# Designing a minibinder against acylphosphatase

The target was acylphosphatase from *Candidatus* Cloacimonadota.

Target sequence: MRTLHIIATGIVQGVCFRYFTSYNARQFGIHGYVKNLSNGDVEIIAQGETQNLQPFLEKLKLGPPAARIDDIKIEEDPEQIEYDSFEITY

Starting minibinder: SEEEFKEEVKKKDTADLLDLAGFYVYLIIEADKNGNKEALEEFKIKFALTIAELNRRNLSEAQIDKIKNNYKRIGKESPKIADEVKEMAKAQ

Here is the predicted structure of the unmutated complex.
Amino acid sequence: MRTLHIIATGIVQGVCFRYFTSYNARQFGIHGYVKNLSNGDVEIIAQGETQNLQPFLEKLKLGPPAARIDDIKIEEDPEQIEYDSFEITY
Amino acid sequence: SEEEFKEEVKKKDTADLLDLAGFYVYLIIEADKNGNKEALEEFKIKFALTIAELNRRNLSEAQIDKIKNNYKRIGKESPKIADEVKEMAKAQ
Repeated sequence: MRTLHIIATGIVQGVCFRYFTSYNARQFGIHGYVKNLSNGDVEIIAQGETQNLQPFLEKLKLGPPAARIDDIKIEEDPEQIEYDSFEITY
Repeated sequence: SEEEFKEEVKKKDTADLLDLAGFYVYLIIEADKNGNKEALEEFKIKFALTIAELNRRNLSEAQIDKIKNNYKRIGKESPKIADEVKEMAKAQ
């Protein structure tokens, strides 16, 4: 079980990115959240097993058709918060 | 359920609804390309419900243009599906 803190940068808001993220999280069994940040970035917490996280991250790097992904910053989250769903937060 | 989805869309702000509508356009196109008729019908209904809620709001010209572009994107995949979802949205 790993928890990743992810910041996506680029044209990532207003392009269905949060809904794209939530859909793929459900497909791969990832828990956590996705949130638009005020600076135009998108924040994602992704919690799951490594074998499930890897294909999820590949989807994020592609993004939905209207998005332009300039950068994906991934860090391990040292906090041990357990998530039981994947939510779009605001 | 359909009723739960309707209640969820009523709670969303206009920008979020436009984003959701665009996502269902993507899902419609993918379901049609893959021949997944059950998924296609579900996505058509949810798109139509989202557009129907948007149409109840006071939209700017830019927001109306986004909705027109949604129909144009669906129409490039299937003119029949674009006509169907337009009629479905009017019926709501």

All structures and binding outcomes described here came from computation rather than experiment.

## Helix 2 and the target's aromatic patch

Trial 1 made D16M, Y26R and L27Y in the starting design, the initial reference, and predicted binding was weaker. On binder helix 2, Asp16 had formed a salt bridge with target Arg18 and hydrogen bonds to target Tyr19 and Tyr90, a role methionine is poorly equipped to fill. Binder Tyr26 and Leu27 had rested against target Pro65 and Tyr23, respectively. The variant could not be placed reliably, so its new contacts were unknown.

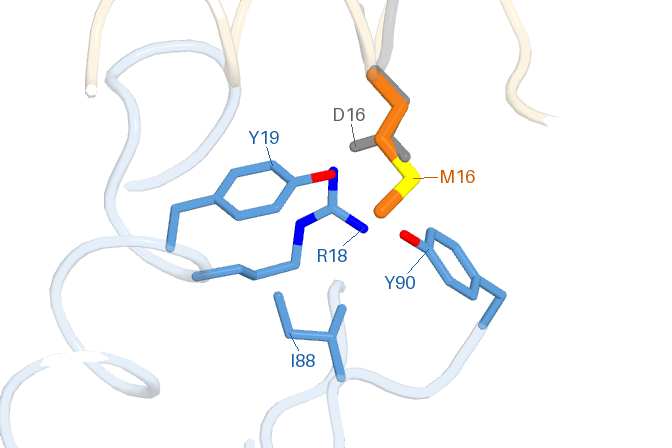
D16M near target Arg18, Tyr19 and Tyr90, overlaid on the earlier pose, with the old side chain gray, the new one orange and target residues blue. The close-ups each come from a single predicted structure, whose polar contacts are dashed; only those that persist from model to model count as bonds in the text.

Trial 2 combined D16M, D19Y and F23G and came out behind in the prediction. Binder Asp19 had touched target Gly14 and Tyr19, while binder Phe23 had lain against target Cys16, Tyr19, Phe20 and Tyr23. Glycine offers no side chain to cover this largely aromatic patch and tends to loosen helices. Either effect may have mattered, although the variant's pose was uncertain.

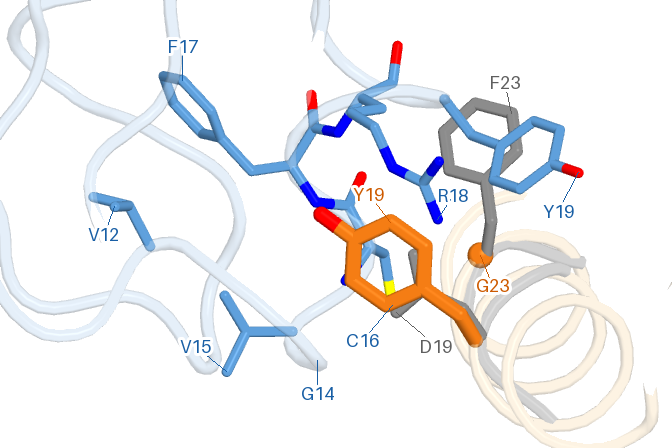
D19Y and F23G near target Gly14, Cys16 and Tyr19, overlaid on the earlier pose.

In trial 3, K12I, D16E and F23S were predicted to diminish binding. Lys12, in a binder loop, had donated a hydrogen bond to target Tyr19, which an isoleucine side chain cannot do. Glutamate preserved the charge of binder Asp16 with a longer reach, but serine offered little of Phe23's nonpolar surface. No dependable pose emerged to show the consequences.

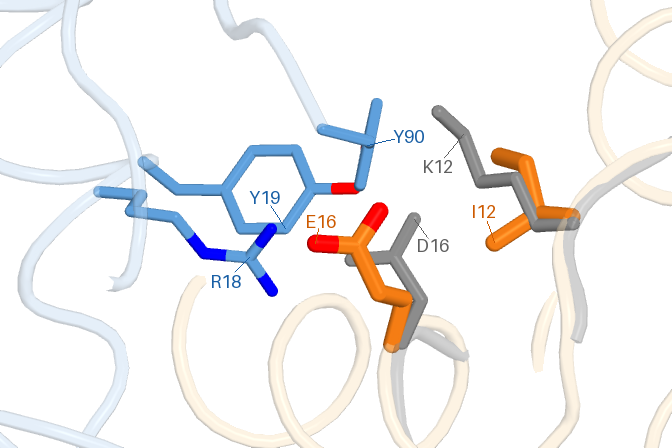
D16E and K12I near target Arg18, Tyr19 and Tyr90, overlaid on the earlier pose.

Trial 4 introduced L20I, F23E and L27A, for a predicted loss. Binder Leu20 and Leu27 had flanked Phe23, meeting target Tyr19 and Tyr23, respectively. The new arrangement was unresolved, but a carboxylate would be costly to bury among the target's rings, and alanine would reach less far than leucine.

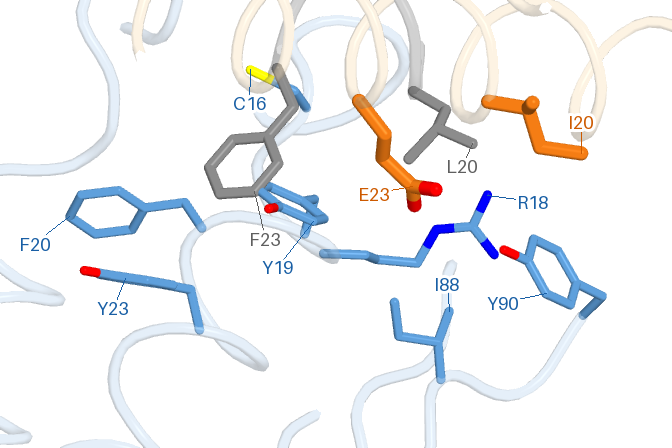
F23E and L20I with target Cys16, Tyr19, Phe20 and Tyr23.

Trial 5 made D19I, G22L and N34A, and predicted binding was stronger. Where binder Asp19 had met target Gly14 and Tyr19, Ile19 lay against target Val15 and Ala66. Binder Gly22 had only grazed target Cys16, whereas Leu22 reached target Pro65. Position 34, also on helix 2, made no lasting contact in either form.

The binder shifted, and its Asp16 lost target Arg18 and Tyr19. In exchange, its Tyr26 gained a hydrogen bond to target Asn24, and its Glu30 a salt bridge with target Lys59. Better nonpolar coverage of the target's loops was a plausible explanation, though no change was tested alone. All three were carried into the new reference.

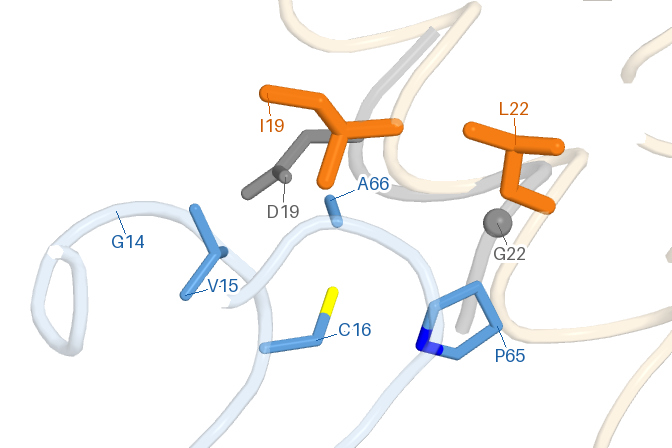
D19I and G22L near target Val15, Pro65 and Ala66, with the old binder overlaid on the new pose.

## Helix 3 and the contact face of helix 2

Trial 6 tested E53Q alone and gave a large predicted gain. Neither glutamate nor glutamine at this position on binder helix 3 touched the target consistently, so contacts did not explain the result. Removing a negative charge while keeping a similar shape may have altered the binder's internal electrostatics. This variant became the reference.

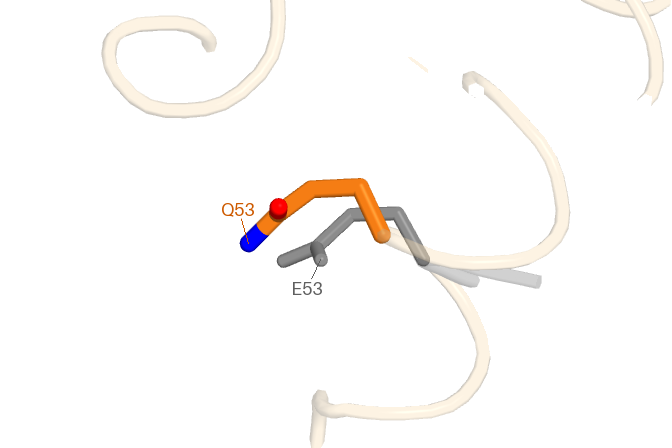
E53Q, with no target residue close enough to be drawn.

In trial 7, L20E, L22P and L27F came out far behind in the prediction. Binder Leu20 had only brushed target Cys16, but Leu22 and Leu27 had covered target Pro65 and Tyr23. Proline lacks the backbone hydrogen that helical hydrogen bonding requires and may have distorted helix 2, although there was no trustworthy pose to confirm this.

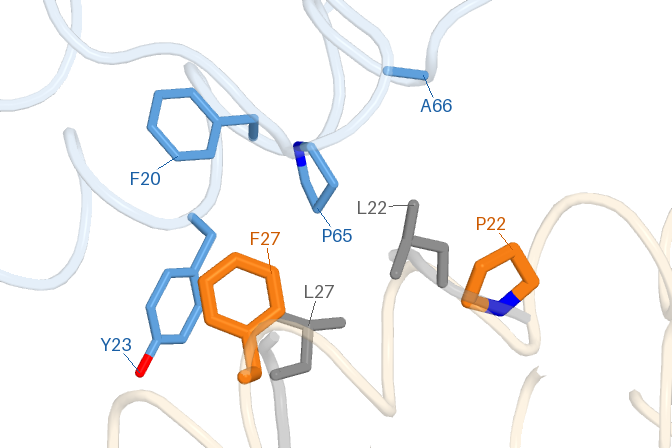
L27F and L22P with target Phe20, Tyr23, Pro65 and Ala66.

Trial 8 combined E30L, A31G and F43I and was predicted to be very harmful. Leucine could not preserve the salt bridge from binder Glu30 to target Lys59, and isoleucine removed the ring that Phe43, on binder helix 3, had set against target Tyr23. Binder Ala31 had no regular partner, though glycine there could have destabilized its helix. The variant's placement remained uncertain.

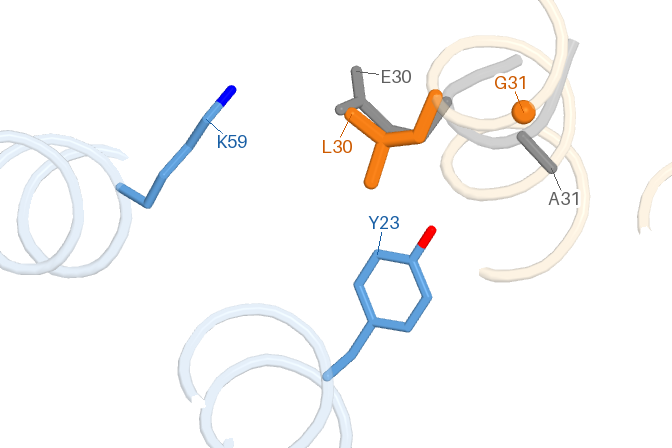
E30L and A31G with target Tyr23 and Lys59.

Trial 9 introduced L22Q, Q53E and E77H, and predicted binding was weaker. Binder Leu22 had contacted target Pro65; in the shifted pose, Gln22 touched target Cys16 and hydrogen-bonded to the backbone of target Gly14. On binder helix 4, His77 reached target Pro65, where Glu77 had made no persistent contact. Binder Ile19 traded target Val15 for Cys16 and Tyr19, and target Tyr23 gained binder Phe23 but lost binder Phe43. The reversal of E53Q may have outweighed whatever the new contacts offered.

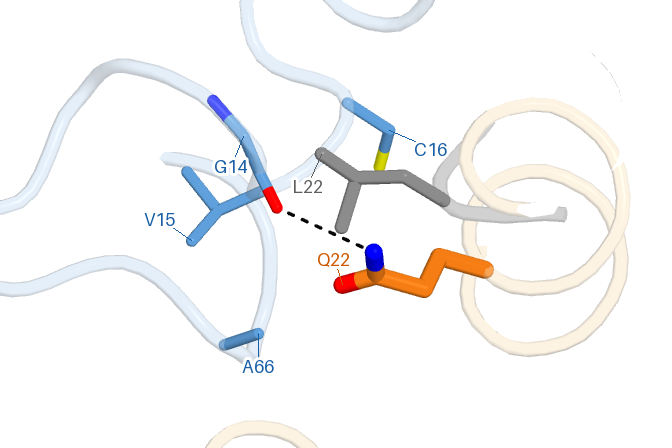
L22Q near target Gly14 and Cys16, with the old binder overlaid on the new pose.

With F23Y, Y26E and F43R, trial 10 produced a large predicted loss. Binder Phe23 had contacted target Cys16, Tyr19, Phe20 and Pro64; binder Tyr26, target Phe20 and Pro65; and binder Phe43, target Tyr23. Each change brought a hydroxyl or a charge to this mostly nonpolar surface. The cost of stripping water from those groups was a possible cause, but no reliable pose was found.

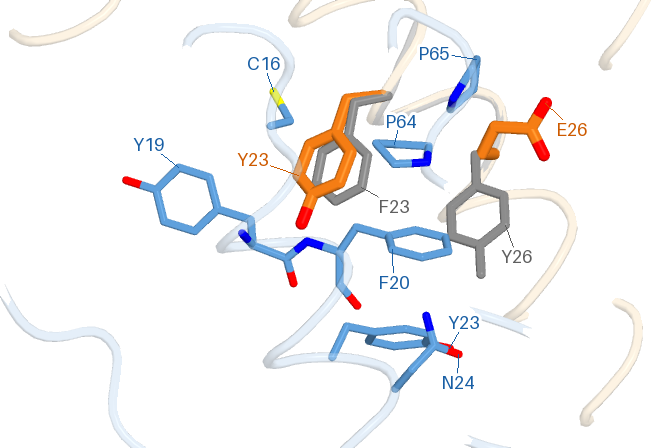
F23Y and Y26E near target Tyr19, Phe20 and Pro65, overlaid on the earlier pose.

In trial 11, L22Y, L27Q and F43L were predicted to diminish binding sharply. Tyrosine added bulk where binder Leu22 had met target Pro65. Of the binder residues that had touched target Tyr23, Leu27 became polar and Phe43 lost its ring. A poorer fit at either site was conceivable, though the new contacts could not be established.

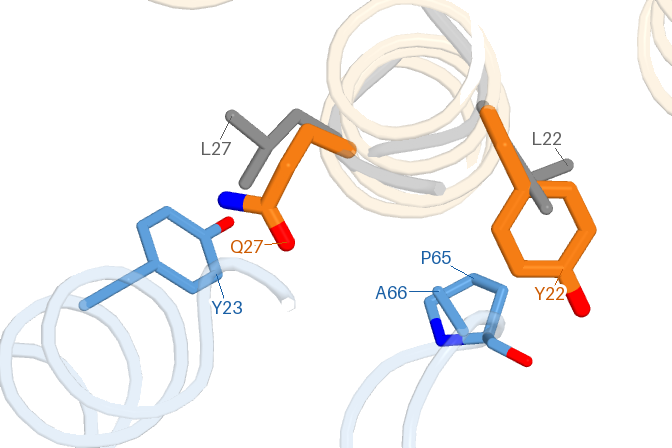
L22Y and L27Q near target Tyr23 and Pro65, overlaid on the earlier pose.

Trial 12 tested E38K alone, and predicted binding was much weaker. Neither side chain at this position on binder helix 3 kept contact with the target, so the interface offered no direct explanation. The charge reversal may have acted within the binder or at long range.

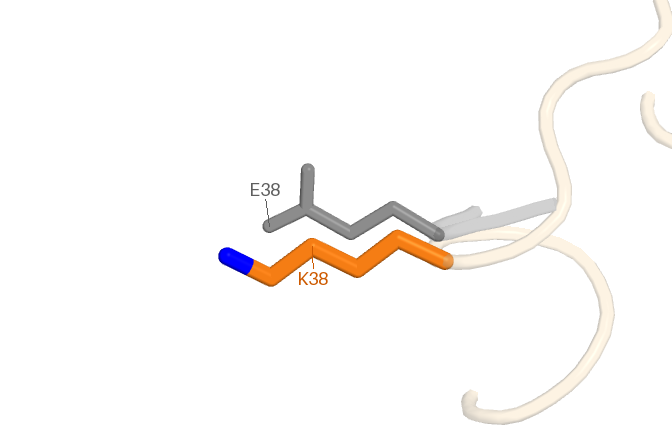
E38K, with no target residue near enough to appear.

Trial 13 made L22M, L27M and F43M and fell far behind in the prediction. The original binder side chains had fitted against target Pro65 and Tyr23, and the variant yielded no convincing pose. Because methionine is also nonpolar, but unbranched and flexible, the result suggested that shape mattered as well as hydrophobicity.

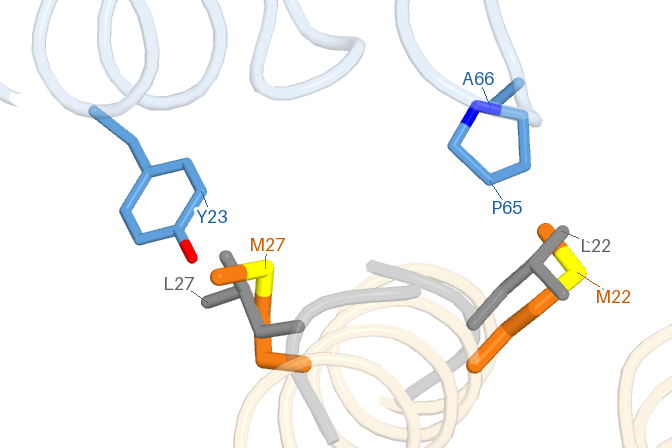
L22M and L27M near target Tyr23, Pro65 and Ala66, overlaid on the earlier pose.

## Helix 4 and the target's loops

In trial 14, D65N was predicted to be harmless, leaving binding about the same. Neither aspartate nor its neutral counterpart at this position on binder helix 4 engaged the target steadily, which was consistent with a tolerant site. The change was not retained, and the design from trial 6 remained the reference.

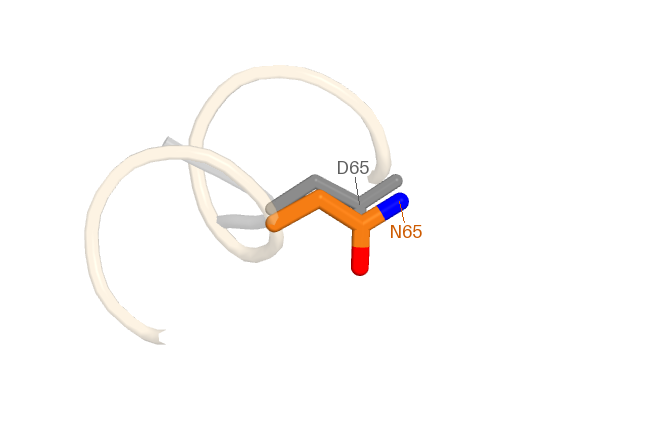
D65N, with no target residue within drawing distance.

Trial 15 combined N58P, E61K and E77H and was predicted to boost binding greatly. Binder positions 58, in a loop, and 61, on helix 4, had no sustained target contact before or after. Unlike Glu77, binder His77 lay against target Pro65, plausibly a favorable meeting of rings.

The pose moved as well. Binder Ile19 left target Val15 for Gly14, Cys16 and Tyr19, binder Leu22 left target Pro65 and lay against Val15, Cys16 and Ala66, and binder Phe23 lost target Phe20. Proline may have stiffened the binder's loop, but no single change could be credited, particularly as E77H had also been part of the predicted loss in trial 9. All three entered the new reference.

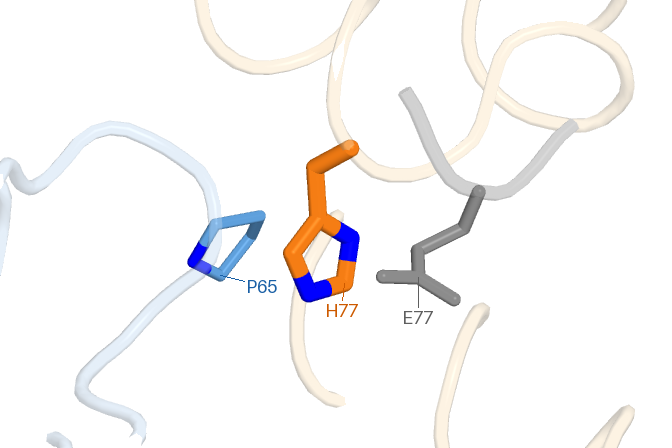
E77H beside target Pro65, with the old binder overlaid on the new pose.

Trial 16 introduced I19L, L22R and E30N, for a large predicted loss. Leucine altered the branching where binder Ile19 had met target Gly14, Cys16 and Tyr19. Arginine put a charge where binder Leu22 had covered target Val15, Cys16 and Ala66, and neutral asparagine could not keep the salt bridge to target Lys59. Any of these might have contributed, and the pose was left in doubt.

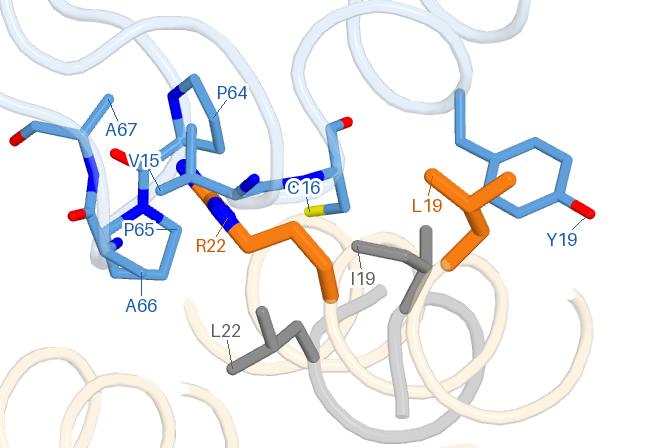
I19L and L22R near target Val15, Cys16, Tyr19 and Ala66, overlaid on the earlier pose.

In trial 17, I19D, Y26I and Q63Y made predicted binding much weaker. Binder Asp19 kept isoleucine's neighbors and added hydrogen bonds to the backbone of target Val15 and Cys16, plus a salt bridge with target Arg18. Binder Lys12 and Asp16 also regained hydrogen bonds to target Tyr19.

However, binder Tyr26 had touched target Phe20, Tyr23 and Pro65 and hydrogen-bonded to target Asn24, whereas Ile26 retained only Pro65. Binder Ile29 lost target Pro65, and target Lys59 lost both its salt bridge with binder Glu30 and its like-charged neighbor, binder Lys33. Binder position 63 had no stable contact either way. The added polar bonds apparently did not repay the losses farther along helix 2.

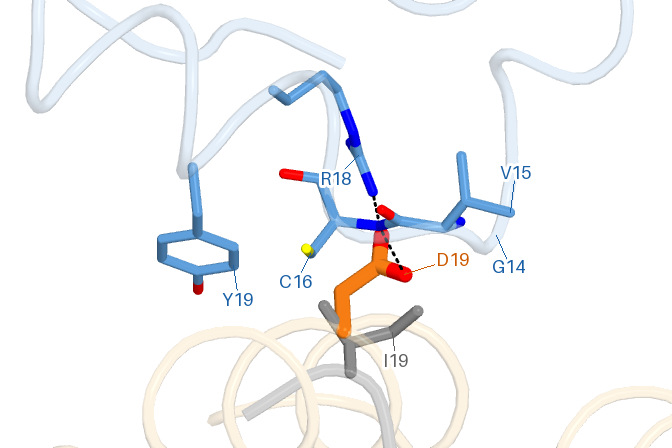
I19D with target Gly14, Val15, Cys16, Arg18 and Tyr19.

Trial 18 combined I19R, F23V and E30Q and came out far behind in the prediction. Arginine brought length and charge to binder Ile19's site beside target Gly14 and Cys16. Valine was probably too small to span target Cys16, Tyr19 and Tyr23 as binder Phe23 had, and glutamine lacked the charge to pair with target Lys59. Without a credible pose, these remained inferences.

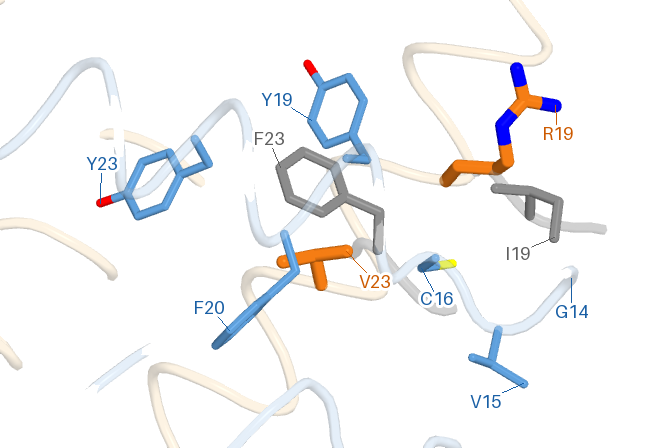
F23V and I19R with target Gly14, Cys16, Tyr19 and Tyr23.

## The interface as a whole

The best design came from trial 15 and carried D19I, G22L, N34A, E53Q, N58P, E61K and E77H. Its predicted binding was far stronger than that of the starting design, and its interface was modelled with confidence.

Final minibinder: SEEEFKEEVKKKDTADLLILALFYVYLIIEADKAGNKEALEEFKIKFALTIAQLNRRPLSKAQIDKIKNNYKRIGKHSPKIADEVKEMAKAQ

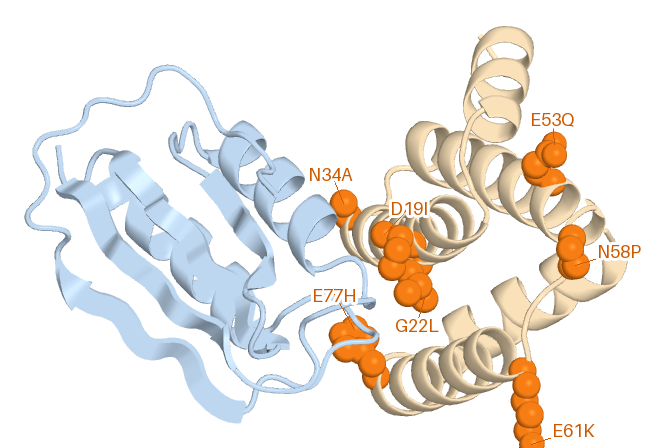
The final complex, with the target pale blue, the binder pale orange and side chains that differ from the start as orange spheres.

The predictions favored a largely nonpolar face on binder helix 2. Branched Ile19 and Leu22 covered the target loop from Gly14 to Cys16, while aromatic Phe23 and Tyr26, together with Leu27, met the patch formed by target Tyr19, Phe20 and Tyr23. Binder Tyr26 also hydrogen-bonded to target Asn24, Ile29 touched target Pro65, and acidic Glu30 paired with target Lys59.

On binder helix 4, Ile74 and His77 lay against target Pro65, while polar Asn70 and Arg73 bonded to the backbone of target Gly14 and Ala66, respectively. Of these binder positions, only 77 was varied. Away from the interface, single changes strongly favored glutamine over glutamate at binder position 53, and glutamate over lysine at 38.

The predictions disfavored combinations that replaced the binder's Phe23, Tyr26, Leu27 or Phe43, neutralized Glu30, put charge at 19 or 22, or placed proline within helix 2. Because those changes came in groups, the overall pattern was firmer than any single rule: the predictions favored closely fitted aliphatic and aromatic side chains, with polar contacts that accompanied this packing rather than displaced it.